Researcher: The target is the guanine nucleotide exchange factor MSS4.

Target sequence: MEQDLVSADGKNSRAVLCQRCGCRVLSVGVATLAKRELLLPSMRKKSSLSESSSPDCELLAEHWLVHDMFTFENVGFTKDVGSIKYLVCADCEVGPIGWHSLEEKSNFYVALERVRHE

Starting nanobody, numbered sequentially: EVQLVESGGGLVQPGGSLTLSCAASGSLSGLGVVAWYRQAPGKKRELVAGIIDGGDINYMDSVKGRFTISRDNAKNSVYLQMNSLRAEDTAVYYCAAASRQRLSADYWGQGTLVTVSS

Computed backbone of the complex, before any changes:
């Protein structure tokens, strides 16, 4: 549950992992919980995301937020789709697991529903 | 394998300018993310500026309008132009980069010292 995933200081209390391959995305204590509705395409291979056709999308309301792009461990990004760079697992190249707007250059979001917590 | 070597640090008066350079031993064109970090005595290393892919450039708030990051793939170099320097800009400056389109620093330089002092 949300309370089990967030420590008293507002940071992730568990490591964040790729659901498919288990590679670490974020270490404990590096991200804050952001409650924000962001529209992400359905999970698919990175190459399909860059085609920018009208894919099925999902509105996701809870995200791990970081401000330093090198906080991630095994995360990659797509080519720009409009003003958005989607984040993907760098190893299996499946996503999007995250969202980054070119208009909010310091904000990187990873959706809680698209990752695993241990 | 890529090695990064910083240069251009030194002593400068407040209000002065410096250009830092970061030379890559391998091809810079294979590095999708490049960044400058700094670490002042007794403080954590912090992101100063970064370039994600071809045009997603971010800066820490305190340096916006004063610092400019750039990359020149033909010269395998990353630059940080620092203008209007202040005492609080005193730090060791590090170049960092990620291979491919990753958001994890794979390579770090050894650092170059910048001292802003009367």
């Amino acid at each position: 549950m949300e309370q089990d995933l967030v420590s008293a200081d507002g940071k992730n209390s568990r490591a964040v992992l790729c659901q498919r391959c288990g590679c670490r995305v974020l270490s404990v204590g590096v991200a804050t919980l952001a409650k924000r509705e962001l529209l992400l395409p359905s999970m698919r291979k990175k190459s399909s995301l860059s085609e920018s056709s009208s894919p099925d999308c999902e509105l996701l309301a809870e995200h791990w937020l970081v401000h330093d792009m090198f906080t991630f461990e095994n995360v990659g990004f797509t080519k720009d789709v409009g003003s958005i760079k989607y984040l993907v697992c760098a190893d299996c190249e499946v996503g999007p697991i995250g969202w980054h707007s070119l208009e909010e250059k310091s904000n990187f979001y990873v959706a809680l529903e698209r990752v695993r917590h241990e | 394998e890529v090695q990064l070597v910083e240069s251009g640090g030194g002593l400068v008066q407040p209000g002065g300018s410096l250009t830092l350079s970061c030379a890559a031993s391998g091809s810079l064109s294979g590095l999708g993310v490049v960044a400058w970090y700094r670490q002042a005595p007794g403080k954590k290393r912090e992101l100063v500026a970064g370039i994600i892919d071809g045009g997603d450039i971010n800066y820490m708030d305190s340096v916006k309008g004063r610092f400019t990051i750039s990359r020149d793939n033909a010269k395998n170099s990353v630059y940080l132009q620092m203008n209007s320097l202040r005492a609080e800009d005193t730090a060791v400056y590090y170049c960092a980069a990620a291979s491919r389109q990753r958001l994890s620093a794979d390579y770090w330089g050894q650092g170059t010292l910048v001292t802003v002092s009367s």

Modeller: Every structure and every effect on binding here is a computer prediction, not a measurement.

Researcher: The first trial is N58->G in the binder's CDR2. The asparagine rests against target K105 and hydrogen-bonds to its backbone. What happens?

Modeller: The modelled interaction gets much weaker, with no reliable placement of the nanobody. Glycine removes the side chain and adds flexibility, either of which may unsettle CDR2.

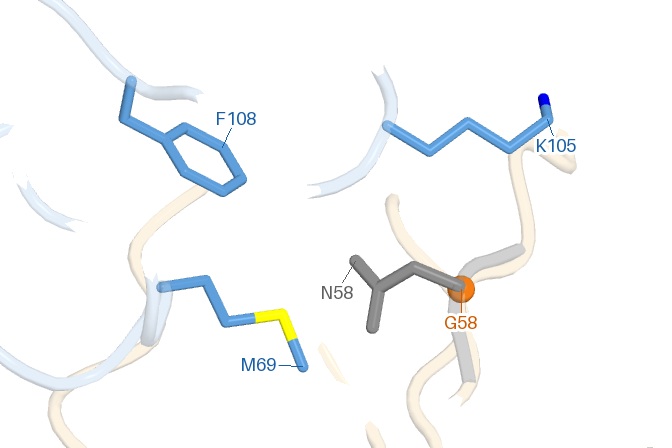
N58->G laid onto the earlier pose, with the old side chain gray, the new residue orange, and target M69, K105 and F108 blue. Throughout, dashed lines are the polar contacts of just the one model drawn; the discussion ignores those that don't recur across predictions.

Researcher: Binder D56 hydrogen-bonds to target H100 and touches target L102. What about D56->Q?

Modeller: Predicted affinity is far lower, and the binding arrangement becomes uncertain. The site probably suits aspartate's negative charge, its shorter reach, or both.

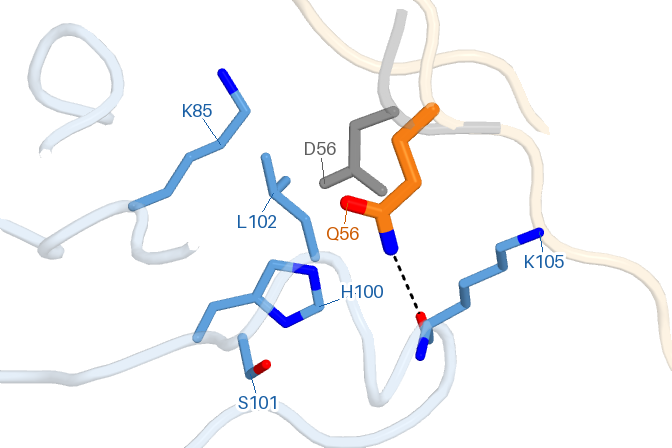
D56->Q with target K85, H100, L102 and K105.

Researcher: Next is D53->G + N58->F + Y59->H. The original residues meet target F77, K105 and, marginally, S106, respectively.

Modeller: This variant is predicted to bind far worse. There is no trustworthy pose to inspect, and the loss cannot be assigned to any one substitution.

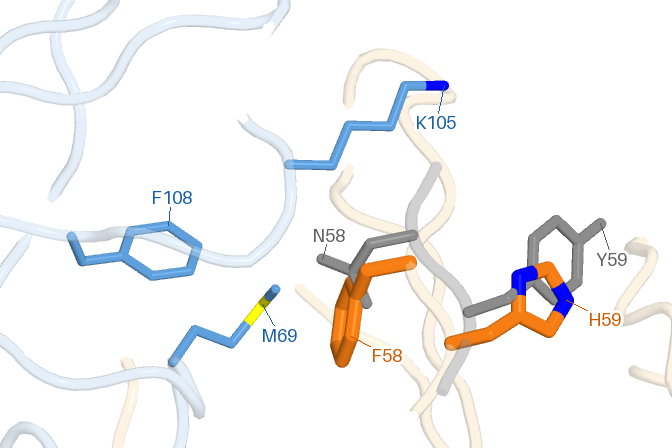
N58->F + Y59->H with target M69, K105 and F108.

Researcher: In CDR3, S104 hydrogen-bonds to the backbone of target F72. How does S104->N fare?

Modeller: It is predicted to be very harmful, leaving no well-defined complex. Asparagine can also form hydrogen bonds, but its larger amide may fit poorly so near the target's backbone.

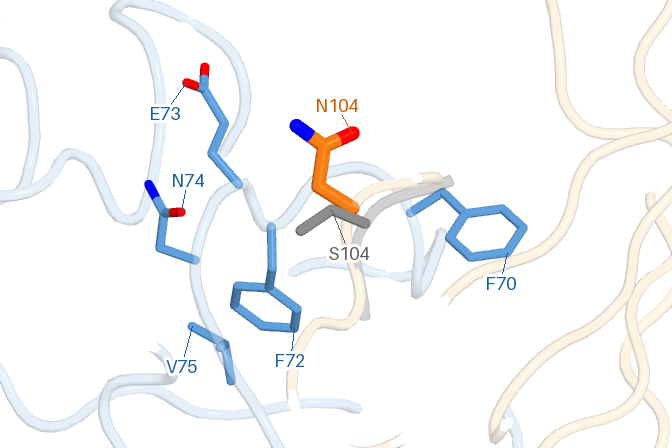
S104->N with target F72, E73 and N74.

Researcher: And A96->L + L103->H + S104->D? Besides the serine's bond, this involves binder A96, against target F70, and binder L103, which nestles among target M69, F72, F77 and F108 and pairs backbones with target V75.

Modeller: Predicted binding weakens sharply, again without a dependable pose. Polar histidine in a hydrophobic cluster is a plausible cause, though either other substitution could contribute.

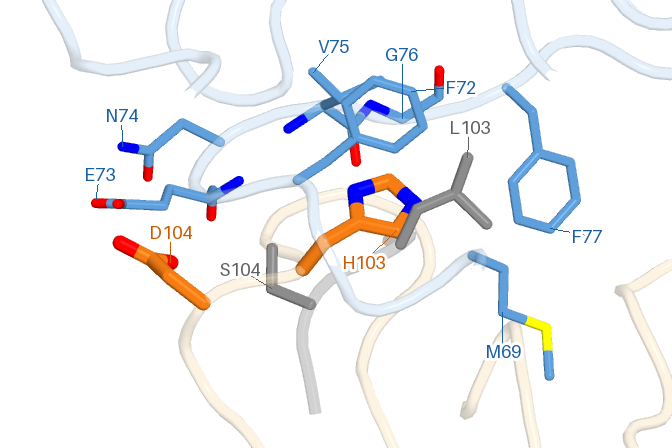
L103->H + S104->D laid onto the earlier pose, with target M69, F72, E73, V75 and F77.

Researcher: Binder I52 lies against target M69, F77, K85 and F108. What does I52->Y do?

Modeller: It is predicted to weaken binding. Tyrosine keeps those contacts except F108. Binder D53 leaves target F77, and binder D56 loses its bond to target H100 and approaches the like-charged target D80. The bulky ring seems to displace CDR2, despite a new bond from binder I57's backbone to target K105. The starting sequence remains the working design.

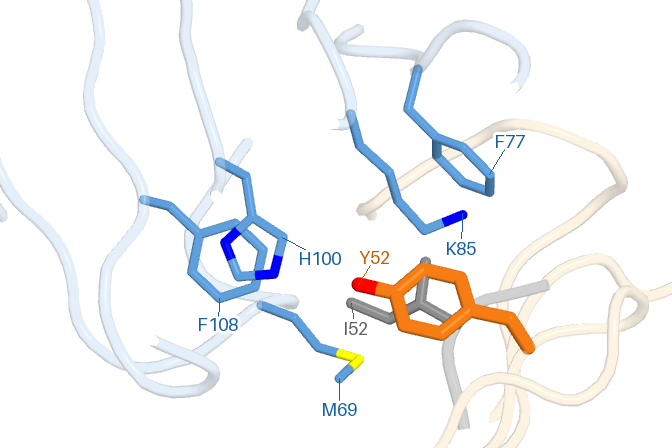
I52->Y with target M69, F77, K85 and F108.

Researcher: Now G55->R + Q101->G + S104->V. Binder G55 grazes target K105, and S104 has its bond to target F72. Binder Q101 hydrogen-bonds to target K46, and both touches and pairs backbones with target F77.

Modeller: The modelled interaction gets stronger, and this becomes the working design. R55 still only grazes target K105, G101 keeps just the backbone bond, and V104 settles against target E73 and N74. Binder L103 trades packing with target M69 for V75, and binder N58 loses its hydrogen bond. The valine's packing may help, but the three effects are not separated here.

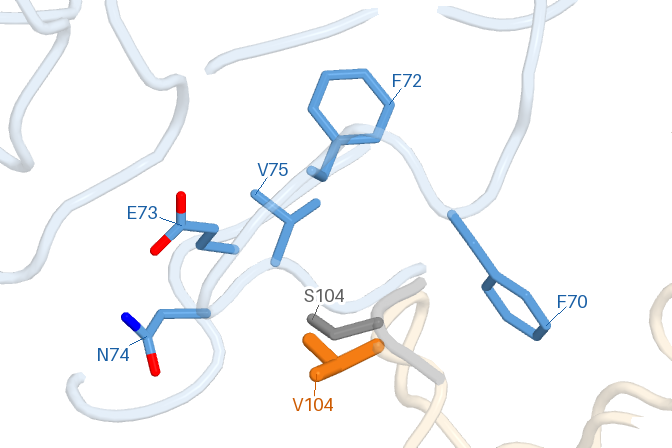
S104->V with target F72, E73 and N74.

Researcher: What about G30->S, at a CDR1 position with no lasting target contact?

Modeller: Predicted affinity is essentially unchanged. Serine finds no steady partner either, which probably explains it, and the working design keeps glycine.

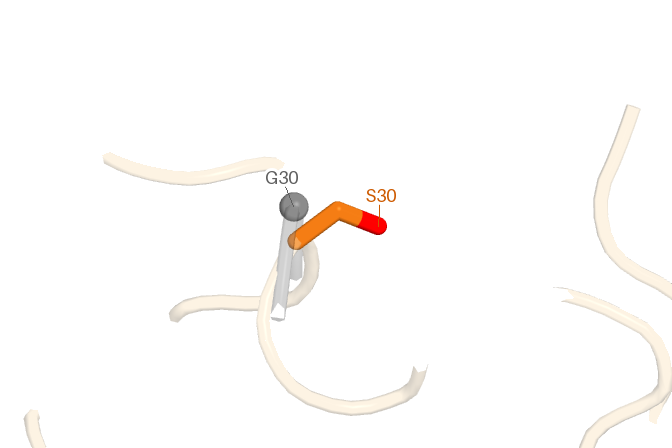
G30->S, with no target residue near enough to draw.

Researcher: R55->L replaces the arginine that brushes target K105. What follows?

Modeller: The variant is predicted to bind much worse. Leucine reaches target F108, while binder L47 loses target M69. Those changes do not readily explain so large a drop.

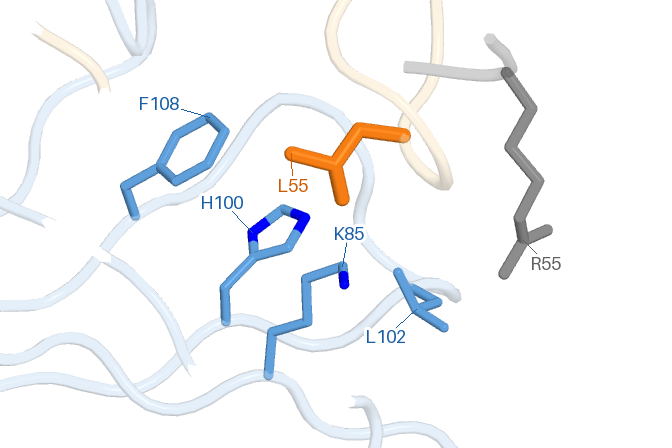
R55->L, with the old binder laid onto the new pose, beside target K85, H100, L102 and F108.

Researcher: And V104->G, where the valine leans on target E73 and N74?

Modeller: Predicted affinity is far lower. Glycine only skims target M69, F70 and F72, and binder L103 stops packing against target V75, although binder A35 gains target F70. Together with the asparagine result, this suggests that the position needs a side chain, but a compact one.

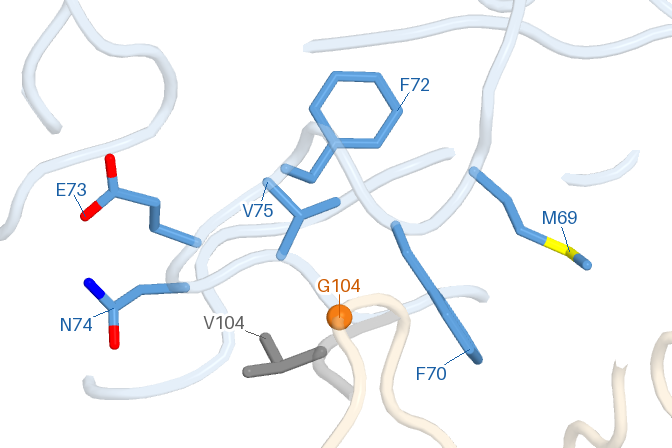
V104->G with target M69, F70, F72, E73 and N74.

Researcher: R100 in CDR3 has no persistent contact with the target. What does R100->P do?

Modeller: It is predicted to strengthen binding and joins the working design. Proline has no steady contact either, but binder A35 now meets target F70, binder R55's backbone bonds to target K105, and binder D56 forms a salt bridge with target K85. Binder D53 leaves target F77. Proline restricts the backbone, so it may hold CDR3 in a shape that seats the whole nanobody better.

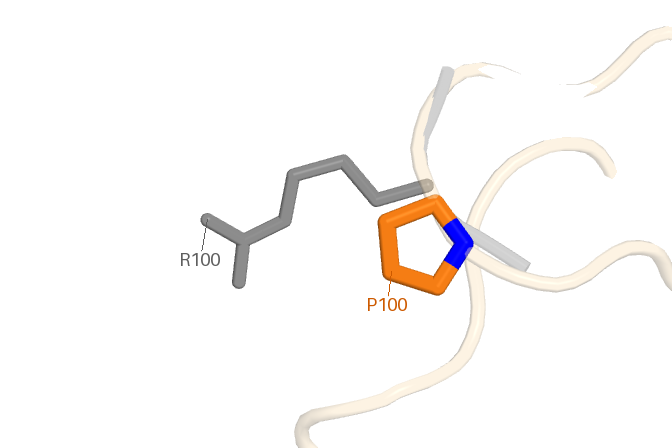
R100->P, with no target residue within drawing range.

Researcher: Binder R55 now has a salt bridge to target D80 as well as that backbone bond. How does R55->K compare?

Modeller: It is predicted to be harmless but no improvement, so arginine stays. Lysine merely brushes target K105, and binder A35 and N58 lose target F70 and S106, respectively. The salt bridge therefore looks dispensable.

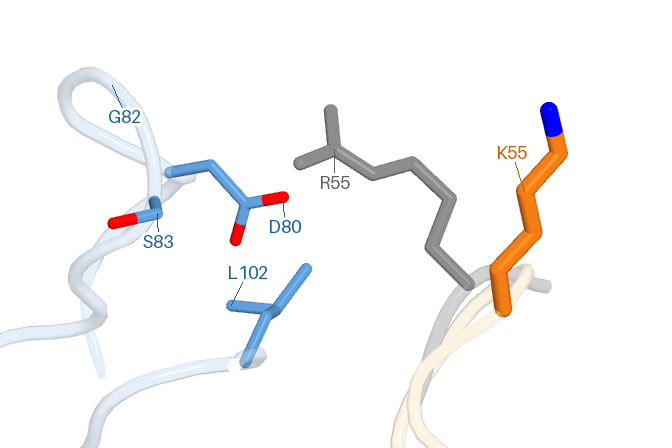
R55->K with target D80, G82, S83 and L102.

Researcher: In CDR1, V33 sits against target M69, F70 and F77. What about V33->P?

Modeller: Predicted affinity is higher, and the substitution is carried forward. Proline touches the same three residues, while binder N58 shifts from target S106 to K105 and binder L47 loses target M69. The ring may preserve the hydrophobic fit while stiffening the loop.

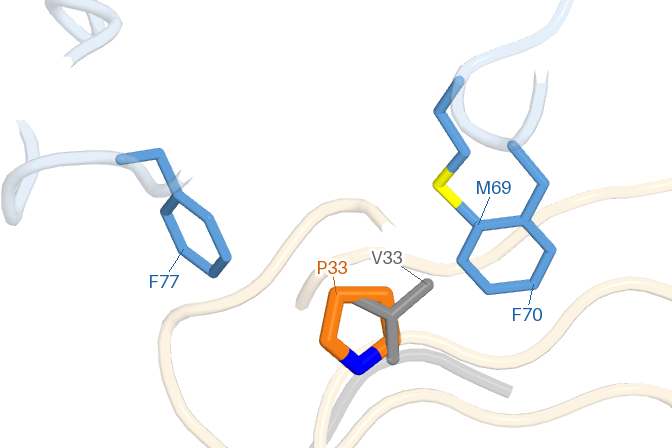
V33->P with target M69, F70 and F77.

Researcher: Next is D56->G. The aspartate currently has a salt bridge, a hydrogen bond and a packing contact with target K85, H100 and L102, respectively.

Modeller: The modelled interaction gets weaker. Glycine gives up all three and scarcely reaches target K105. Binder R55 loses its salt bridge and backbone bond, and new packing by binder R55 and I57 apparently cannot compensate. As with glutamine, the missing carboxylate is the likely cost.

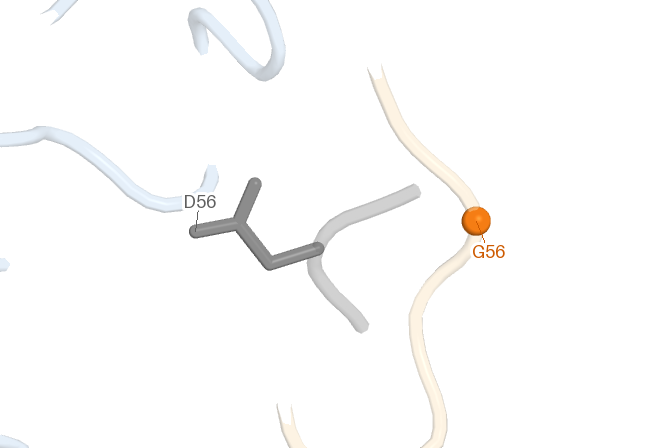
D56->G, with the old binder laid onto the new pose and no target residue close enough to show.

Researcher: Binder A105 touches target F70. What happens with A105->L?

Modeller: It is predicted to be very harmful. Leucine still meets F70, and binder L47 joins it, but binder A96 and A98 lose that ring and binder P33 loses target M69. The larger side chain probably pries apart a snug pocket lined by small residues.

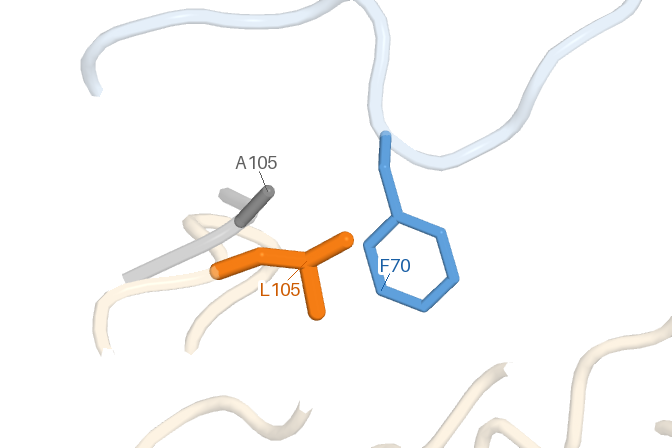
A105->L with target F70.

Researcher: Binder D53 now forms a salt bridge with target K85 but lies near the negative target D80. And D53->S?

Modeller: Predicted binding stays about level, so the working design keeps aspartate. Serine makes only glancing contact with target K85. Losing an attraction and a repulsion together may cancel out.

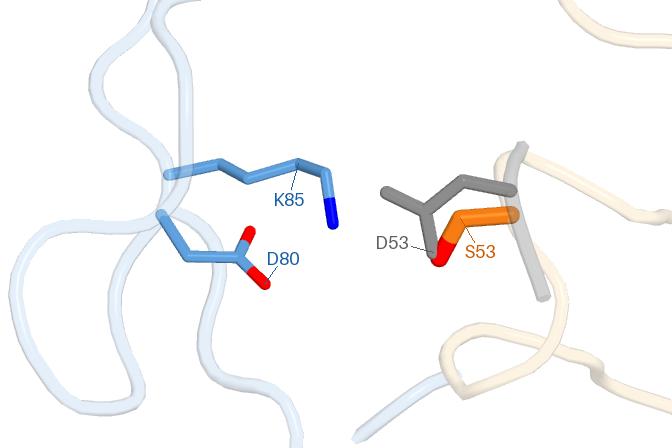
D53->S with target D80 and K85.

Researcher: What about V34->M + N58->Q + A105->W? Binder V34 skims target M69 and F70, while binder N58 and A105 rest on target K105 and F70, respectively.

Modeller: The combination is predicted to weaken binding greatly. Methionine has no steady contact, while glutamine touches target D68 and bonds to the backbone of target K105. Tryptophan keeps target F70, but binder P33 and A35 lose it, and P33 also loses target M69. Crowding at 105 would echo the leucine result, though this trial does not isolate it.

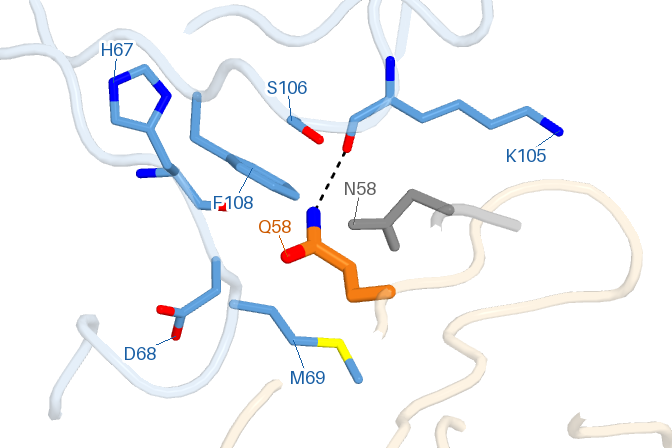
N58->Q with target D68, M69, K105 and S106.

Researcher: Binder L103 currently sits among target M69, F72, F77 and F108, pairing backbones with target V75. What does L103->S do?

Modeller: The variant is predicted to bind worse. Serine keeps the backbone pairing, touches target V75 and F77, and hydrogen-bonds to the backbone of target M69. That bond probably cannot repay the lost hydrophobic packing.

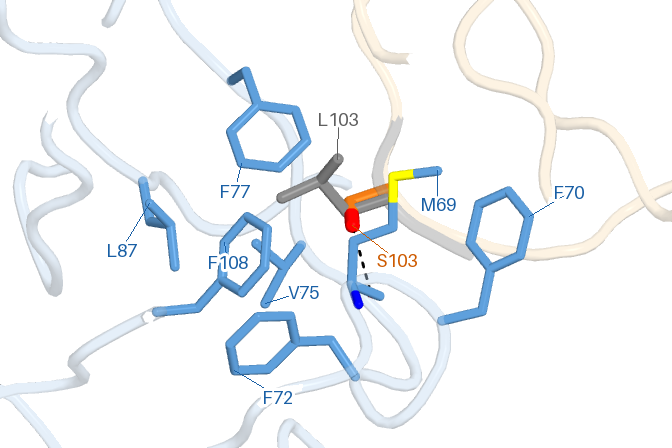
L103->S with target M69, F72, V75, F77 and F108.

Researcher: Which design comes out best overall?

Modeller: The one carrying V33->P + G55->R + R100->P + Q101->G + S104->V. It is predicted to bind far better than the start, with a confidently modelled interface.

Final sequence: EVQLVESGGGLVQPGGSLTLSCAASGSLSGLGPVAWYRQAPGKKRELVAGIIDGRDINYMDSVKGRFTISRDNAKNSVYLQMNSLRAEDTAVYYCAAASPGRLVADYWGQGTLVTVSS

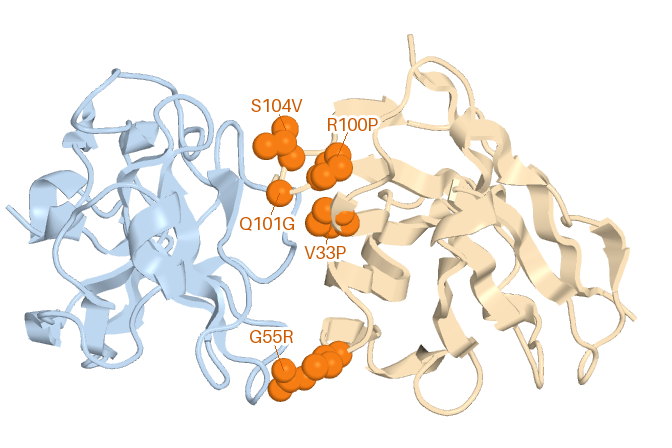
The whole final complex, with the target pale blue, the binder pale orange and the side chains that differ from the start as orange spheres.

Researcher: So what does this target want from a binder?

Modeller: The predictions favor close hydrophobic cover of target M69, F70, F72, F77 and F108. On the binder, that means leucine at 103, isoleucine at 52, proline at 33 and small alanines around target F70, notably at 105. Compact valine suits 104, and proline at 100 seems to help through loop shape. Binder 101 and 103 pair backbones with target F77 and V75, while framework Y37, never varied, hydrogen-bonds to target D68.

At the polar edge, they favor binder aspartate at 56, facing target K85 and H100, asparagine at 58, and arginine or lysine at 55. Binder positions 30 and 53 tolerate serine. They disfavor added bulk at 52 or 105, leucine at 55, a polar residue at 103, glutamine at 56, asparagine at 104, and glycine at 56, 58 or 104.